# Side chain changes in a minibinder against a BTB domain-containing protein

The target was a BTB domain-containing protein from Bilateria.

Target sequence: MADLADDAVLFQASDFPSQGYSLMQDIRRQGKLCDVTLKVGDHKFTAHRIVLAATIPYFHAMFTHDMVECKQDEISIQGIEPSALEAMVNYAYCGQVQMDVTNVQSLLVAASFLQLHPVKEACCSFLEDR

Starting binder sequence: MSAEERIRELIEAAKKGSISHEEFREAIYEIFRDAEENGDSVADIFIEIVQALIKNGLQDYVDLVVNVYIEYLKQ

Predicted starting complex, target first:
Amino acid sequence: MADLADDAVLFQASDFPSQGYSLMQDIRRQGKLCDVTLKVGDHKFTAHRIVLAATIPYFHAMFTHDMVECKQDEISIQGIEPSALEAMVNYAYCGQVQMDVTNVQSLLVAASFLQLHPVKEACCSFLEDR
Amino acid sequence: MSAEERIRELIEAAKKGSISHEEFREAIYEIFRDAEENGDSVADIFIEIVQALIKNGLQDYVDLVVNVYIEYLKQ
């Protein structure tokens, strides 16, 4: 006897993961649902812990291994430029970073600090072509 | 010895495996200090070192140089 499961179909939405990250970026830009603040000098950037942990190895380790920082609403970061940290937060949500001769040094420092190997390799490729 | 010559020697030692990571860190720090004392841009020297590492197949050393650079800037 034929099983009713034989009549089932699987629907798959196109670009579902990338659309989800784009909507989460819109929510972040509205200041909604954010649960962490990153501080560099006098600059502060709000974000979602789950997005940072999913996309940035430094934050993955911090937020998922019961480090002291995982319990703090505000996390101070030293040694990287505010504009580079902002670029890395944007990267966590959209997978894109614009680099040029004026920022590649600061991006390389930030990407190395955050263990963002894809961005680090892109910085190295940019520098190799020069 | 010029910064360029020191960088080249450091690269060759790393390629041969004849220098430890600690010795490499110390050499990089000294290159930055000497550059600053000579009125040269430490940022430019940092980029020169990174480019030399890439061109010589030593990208694994880039993180180490970045860490020294951050440490140097904090002093």
């Amino acid at each position: 006897m034929a099983d009713l499961a034989d009549d089932a179909v699987l629907f798959q939405a196109s670009d579902f993961p990338s659309q989800g990250y784009s909507l989460m970026q819109d929510i972040r830009r509205q200041g909604k649902l954010c649960d962490v603040t990153l501080k560099v000098g006098d600059h502060k950037f709000t974000a979602h812990r789950i997005v940072l942990a999913a996309t940035i190895p430094y934050f993955h380790a911090m937020f998922t291994h019961d480090m002291v920082e995982c319990k703090q609403d505000e996390i101070s970061i030293q040694g990287i430029e505010p504009s580079a940290l902002e670029a890395m937060v944007n990267y966590a949500y959209c997978g894109q970073v614009q680099m040029d001769v004026t920022n590649v040094q600061s991006l390389l420092v930030a990407a190395s600090f955050l263990q963002l190997h894809p961005v680090k390799e892109a910085c190295c490729s940019f520098l190799e072509d020069r | 010895m010029s910064a360029e010559e020191r960088i080249r020697e450091l690269i060759e030692a790393a390629k041969k495996g004849s220098i430890s990571h600690e010795e490499f860190r110390e050499a990089i720090y000294e290159i930055f200090r000497d550059a600053e004392e000579n009125g040269d841009s430490v940022a430019d020297i940092f980029i020169e070192i990174v480019q030399a590492l890439i061109k010589n197949g030593l990208q694994d050393y880039v993180d180490l140089v970045v860490n020294v650079y951050i440490e140097y800037l904090k002093q």

All structures and binding effects described here were predicted by computation, and none was measured.

## Helix 3 beside target Q105 and L127

The first round changed I to Q at position 47, in the binder's third helix, and the predicted effect was negative. I47 had rested against target Q105 and L127. With glutamine, the binder adopted a different pose, in which Q47 met target Q78 and hydrogen bonded to its backbone. A polar amide was probably a poor substitute for hydrocarbon next to a leucine. The starting design remained the parent sequence, the best so far and the basis for the next change.

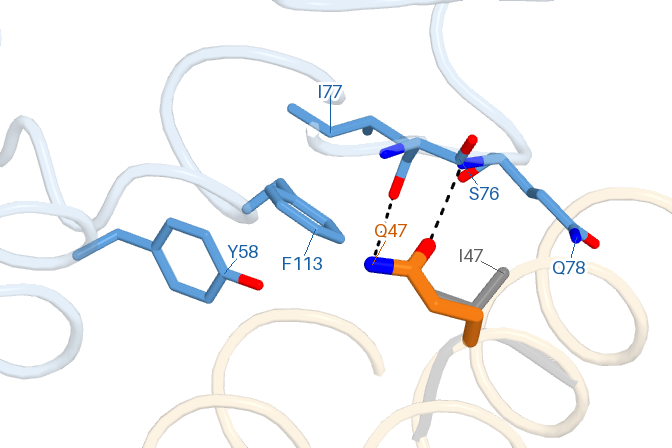
I to Q at position 47, with the old binder laid onto the new pose, showing the old side chain in gray, the new one in orange and target Y58, S76, I77, Q78 and F113 in blue. These views use one predicted model apiece and draw its polar contacts as dashes; the discussion ignores those that don't recur across predictions.

With I to T at position 47, predicted affinity was lower than for the parent sequence. The smaller, more polar threonine only grazed target Q105 and L127, and binder D63 lost its hydrogen bond to target S112. Threonine branches near the backbone just as isoleucine does, so nonpolar reach seemed to matter more than branching. I47 stayed.

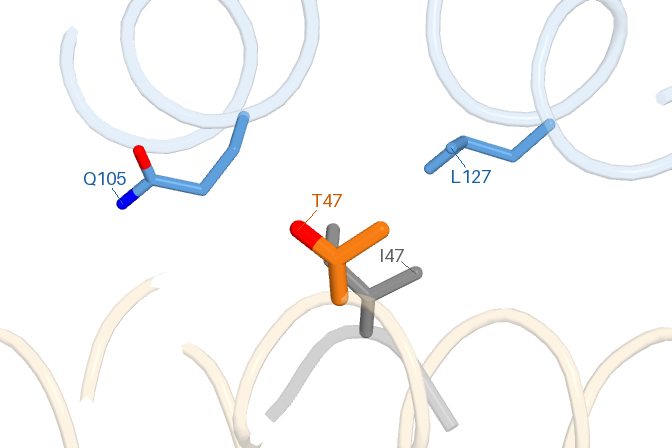
I to T at position 47, beside target Q105 and L127.

## Helix 4 near target F113

Changing I to F at position 70, in the fourth helix, was predicted to be harmless but brought no gain. Isoleucine had touched target V109 and F113, whereas the aromatic ring touched G79 and F113. Elsewhere, binder V62 and V66 lost contact with target L108 and V109, respectively, and the bond from binder D63 to target S112 disappeared. The ring's contacts may have offset these losses. The change was not kept.

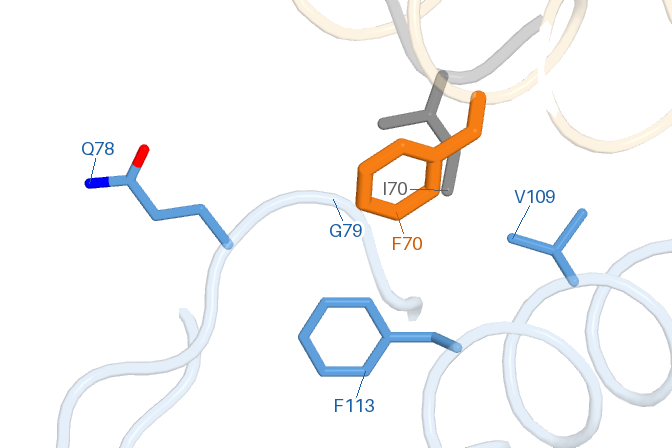
I to F at position 70, among target Q78, G79, V109 and F113.

## The backbone at the target's C terminus

The change of Q to R at position 51, in helix 3, came out ahead in the prediction. Q51 had leaned on target L127 and hydrogen bonded to its backbone. Arginine gave up the packing but bonded to the backbone of both L127 and R130. Its length and its several hydrogen bond donors probably suited the carbonyl oxygens at the end of the target chain. R51 became part of the parent sequence.

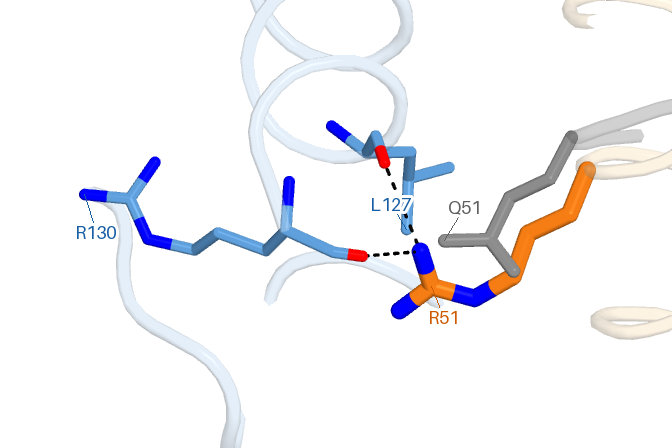
Q to R at position 51, with target L127 and R130.

## The helical surface from target Q105 to K120

Next came D to T at position 63, in helix 4, and the predicted effect was strongly negative. D63 had lain against target K120, forming a salt bridge with it and a hydrogen bond with S112. The variant could not be placed reliably on the target, so its contacts were unknown. Removing the negative charge opposite the lysine was a plausible cause, and D63 was retained.

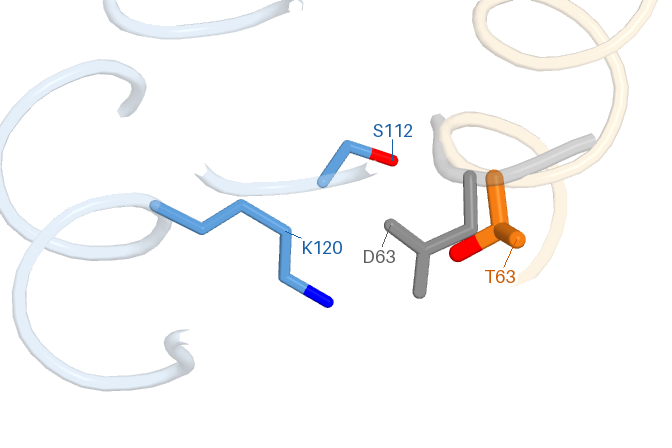
D to T at position 63, with the variant laid onto the earlier design's pose near target S112 and K120.

One round combined A to H at position 43 with V to E at position 62, and it came out far behind in the prediction. A43, in helix 3, had only brushed target Q105, while V62, in helix 4, had sat against L108 and C124. No dependable binding pose emerged. Burying a carboxylate among nonpolar side chains could have been costly, but the effects of the two changes could not be separated. Both were dropped.

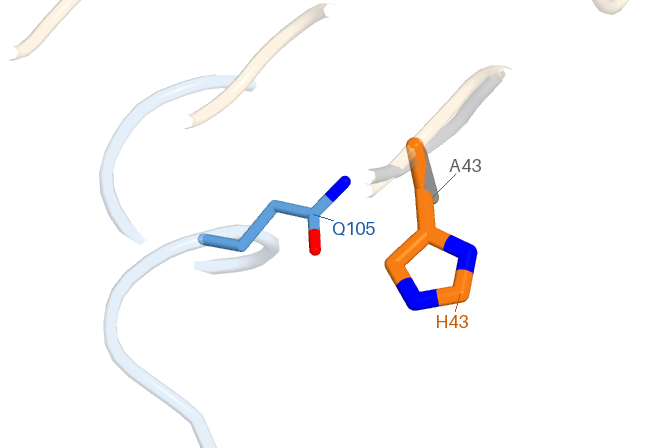
A to H at position 43, with the variant overlaid on the earlier design's pose beside target Q105.

The change of Y to M at position 69, in helix 4, was predicted to be harmful. Tyrosine had hydrogen bonded to target Q105 and rested on V109, and methionine scarcely reached either. Binder D63 also lost its hydrogen bond to target S112 and its packing against K120. A flexible chain apparently could not replace a rigid ring tipped with a hydroxyl, so Y69 stayed.

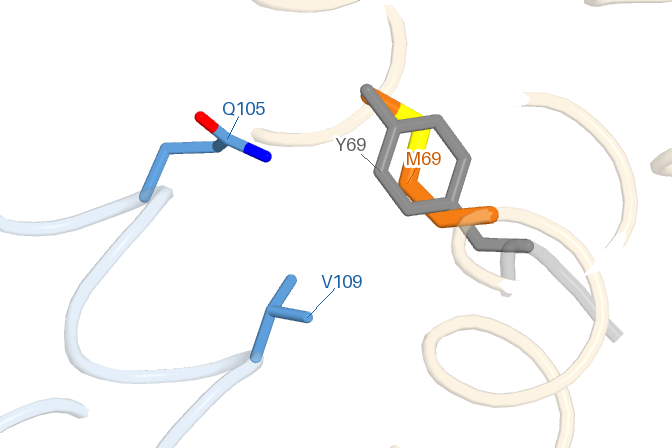
Y to M at position 69, next to target Q105 and V109.

After A to K at position 43, predicted affinity was about the same. The longer lysine lay against target Q105, which alanine had hardly reached, but the added contact brought no evident benefit and A43 remained. This helix 3 site seemed to have room for a larger residue without needing one.

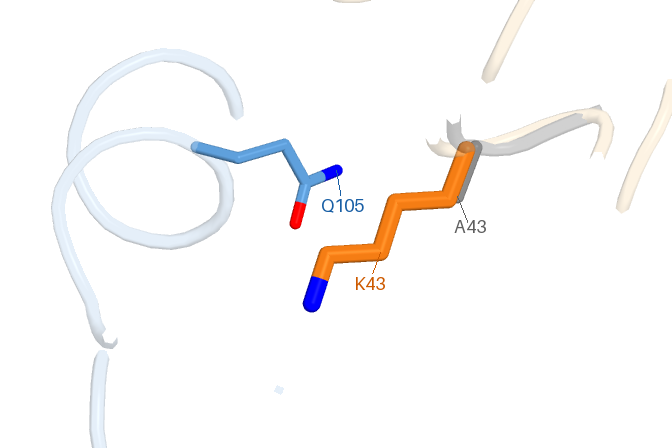
A to K at position 43, beside target Q105.

Pairing F to Y at position 46 with Y to R at position 69 made predicted affinity much lower. F46, in helix 3, had covered target Q105, L108 and V109, and Y69 had also engaged Q105 and V109. The variant's placement was too uncertain to interpret. Adding a hydroxyl and a charge to this largely nonpolar patch may have disrupted it, although neither change was tested alone. The parent sequence kept F46 and Y69.

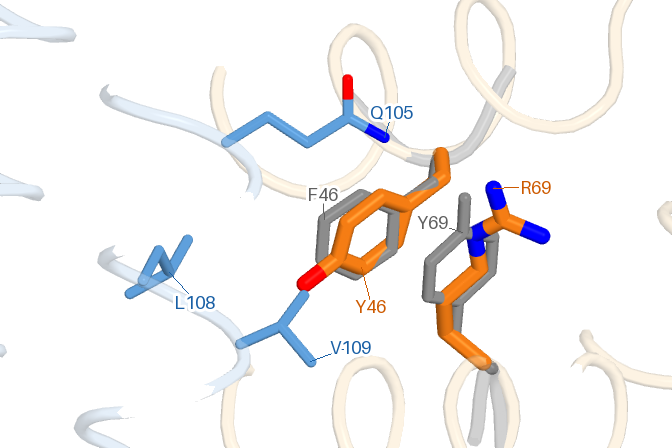
F to Y at position 46 and Y to R at position 69, with the variant laid onto the earlier design's pose by target Q105, L108 and V109.

## Around target L127 and the Q78 loop

For I to M at position 47, the predicted effect was positive. In the current parent sequence, I47 reached only target Q105, whereas methionine spanned Q105 and L127. Binder I54 also gained contact with L127, although binder F46 lost contact with target L108. Together with the glutamine and threonine results, this suggested that the site favored a side chain both long and nonpolar. M47 was carried forward.

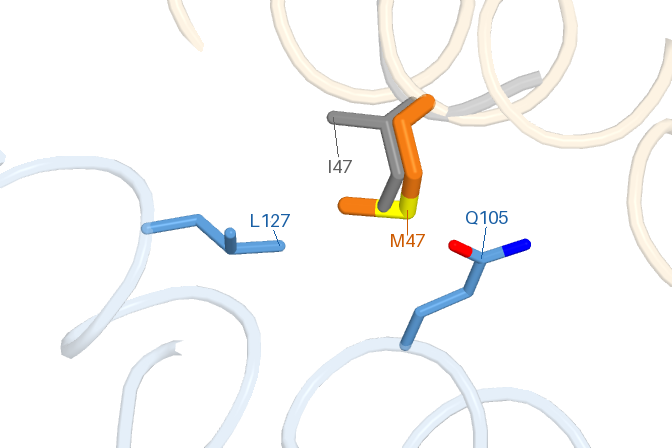
I to M at position 47, with target Q105 and L127.

The following round joined M to D at position 47 with K to Q at position 74, and it was predicted to be very harmful. Aspartate lost target L127 and only skimmed Q105. Near the end of helix 4, Q74 kept the contact with target Q78 and added a hydrogen bond to its backbone, while binder I70 lost a contact with target G79. A short, charged residue ran against the apparent preference at position 47, but Q74 may also have contributed. Neither change was kept.

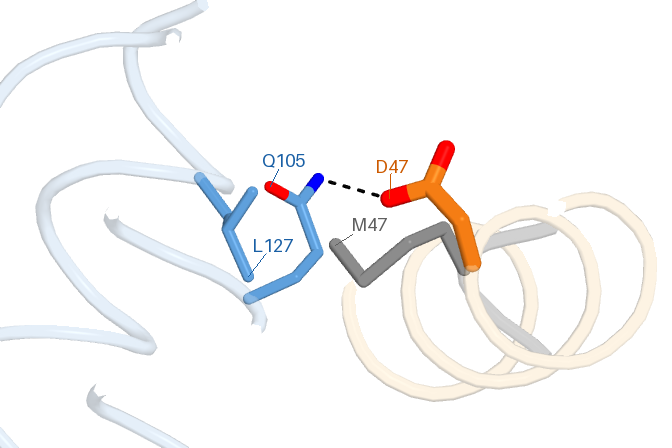
M to D at position 47, near target Q105 and L127.

With Q to R at position 59 and K to L at position 74, predicted affinity was higher. In helix 4, R59 preserved glutamine's contact with target C124 and added salt bridges to E121 and E128. L74 lay along target Q78 and G79, where lysine had met only Q78. The gain could have come from charge pairing, from closer packing against the loop, or from both. The two changes entered the parent sequence together.

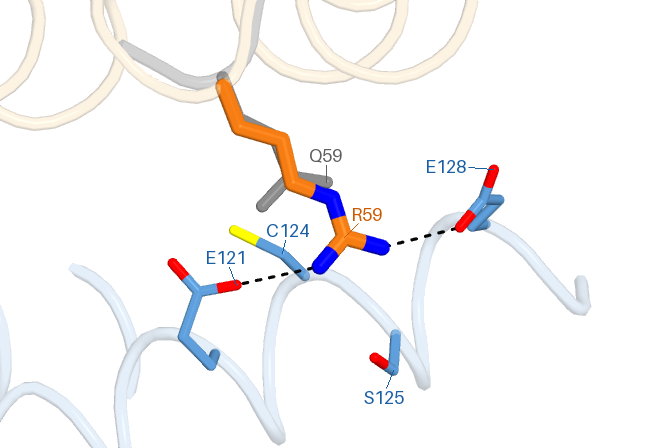
Q to R at position 59, among target E121, C124, S125 and E128.

## Helix 3 against target C124 and L108

Changing I to V at position 54 came out level in the prediction. I54 had contacted target C124, L127 and E128, and valine, one carbon smaller, no longer reached L127. Meanwhile, binder R59 gained a hydrogen bond to target S125, which may have compensated. The parent sequence retained I54.

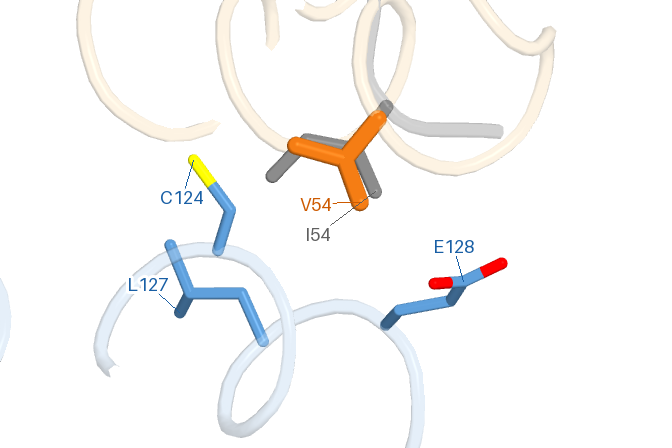
I to V at position 54, beside target C124, L127 and E128.

The predicted effect of V to R at position 50 was strongly negative. Valine had nestled against target L108, and with arginine there was no trustworthy arrangement of the complex. A long, charged side chain probably found neither enough room nor enough water at this nonpolar contact. V50 stayed.

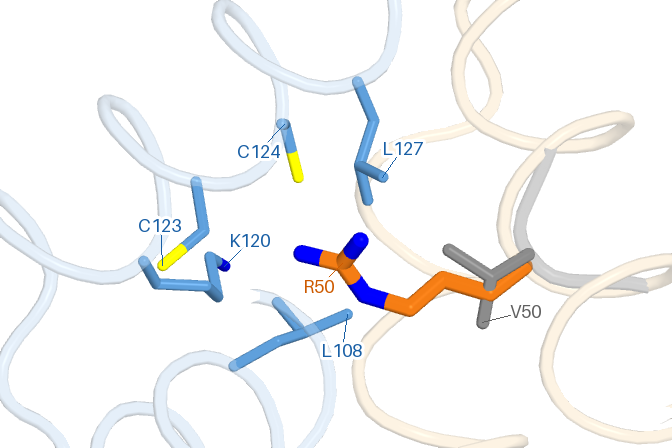
V to R at position 50, with the variant laid onto the earlier design's pose amid target L108, K120, C123, C124 and L127.

## The C-terminal part of helix 4

A change of V to A at position 68 was predicted to be harmless, with no advantage either. Neither residue made a lasting contact with the target, which probably explained the tolerance. Neighbors along a helix point in different directions, so position 68 could lie outside the interface while binder Y69 and I70 lay within it. V68 was left in place.

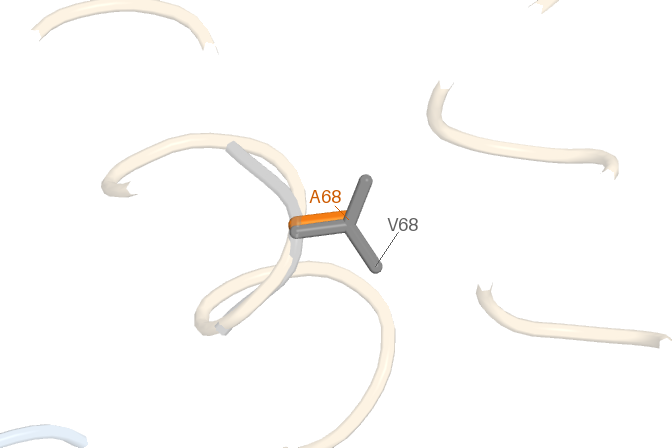
V to A at position 68, with no target residue near enough to be drawn.

With L to R at position 74, the design came out behind in the prediction. Arginine stayed against target Q78 and hydrogen bonded to its backbone, but it lost leucine's contact with G79. Nonpolar coverage of the loop may have been worth more than a hydrogen bond that had to compete with water. L74 was retained.

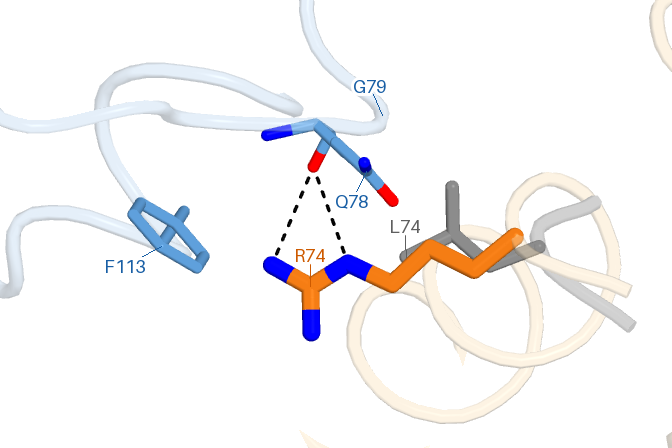
L to R at position 74, near target Q78, G79 and F113.

## Along the target helix from K120 to E128

The change of I to M at position 54 left predicted affinity much lower. Methionine touched target C124, L127 and E128 just as isoleucine had, so its own contacts did not explain the result. However, binder R59 lost contact with target C124, and binder V62 with target L108. Since the smaller valine had been tolerated, the longer, unbranched chain may have pushed nearby surfaces apart. I54 stayed.

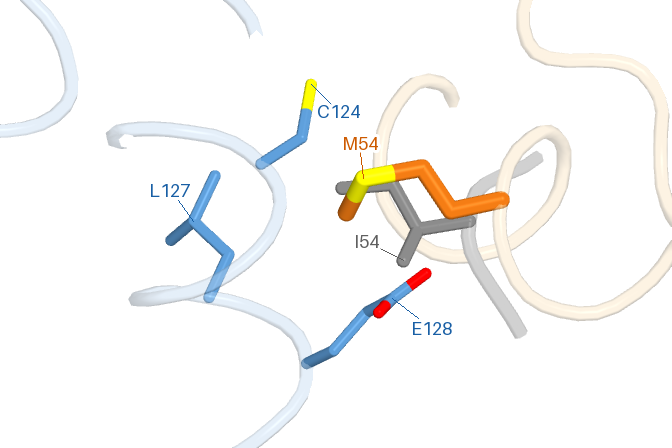
I to M at position 54, with target C124, L127 and E128.

For R to K at position 59, the predicted effect was neutral. Lysine reproduced the salt bridges to target E121 and E128 and the contact with C124. A positive charge on a long side chain therefore seemed to matter more than the shape of the charged group. R59 remained in the parent sequence.

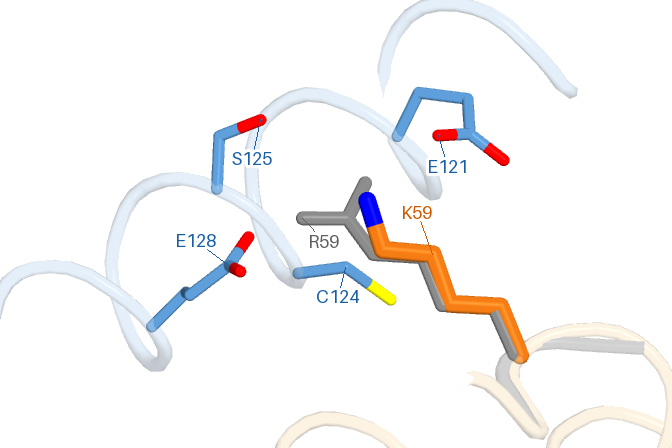
R to K at position 59, among target E121, C124, S125 and E128.

Changing D to N at position 63 was predicted to be harmful. Asparagine kept the hydrogen bond to target S112 but lost both the salt bridge and the packing with K120. Because the two residues are nearly the same shape, the comparison pointed to the value of the charge. That shared shape and the surviving bond might also explain why the penalty was milder than with threonine. D63 was kept.

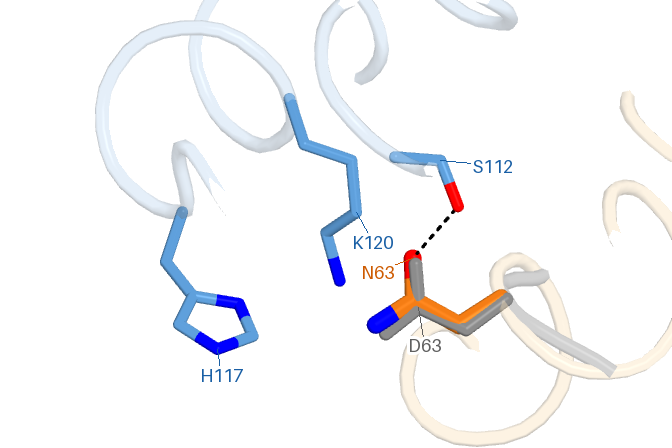
D to N at position 63, beside target S112, H117 and K120.

## The whole interface

The best design carried I to M at position 47, Q to R at position 51, Q to R at position 59 and K to L at position 74. It came out far ahead of the starting design in the prediction, and its interface was modelled with confidence.

Final binder sequence: MSAEERIRELIEAAKKGSISHEEFREAIYEIFRDAEENGDSVADIFMEIVRALIKNGLRDYVDLVVNVYIEYLLQ

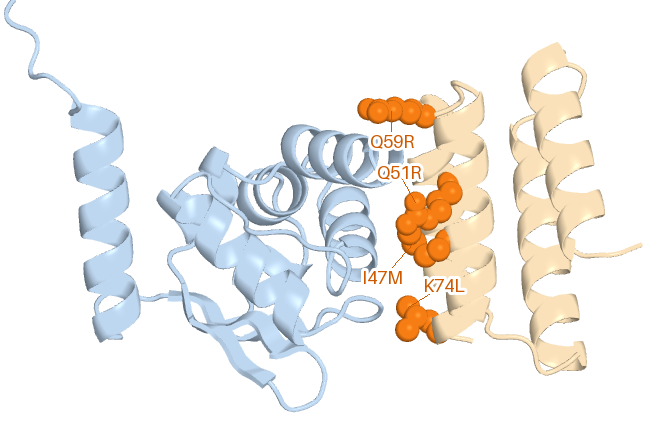
The whole final complex, with the target in pale blue, the binder in pale orange and the side chains that differ from the start as orange spheres.

The predictions favored a largely nonpolar face on binder helices 3 and 4, with F46, V50, V62, V66, Y69 and I70 covering the target surface from Q105 to F113. Size preferences were local. Long, nonpolar methionine suited binder position 47, between target Q105 and L127, while position 54 did best with branched isoleucine or valine. Position 69 preferred tyrosine to methionine, position 70 accepted isoleucine or phenylalanine, and leucine at position 74 suited the target loop at Q78 and G79.

Around that face, the predictions favored polar side chains with specific partners: arginine at position 51 for the target backbone at L127 and R130, arginine or lysine at position 59 for target E121 and E128, and aspartate at position 63 for target K120 and S112. Single changes at positions 43 and 68 made little difference.

The predictions argued against polar residues at position 47, arginine at positions 50 and 74, methionine at position 54 and loss of the charge at position 63. Added polarity at positions 46, 62 and 69 also looked risky, though it was tested only in paired changes. Overall, this target was predicted to favor a binder that kept its nonpolar face closely fitted and placed charges where they had partners.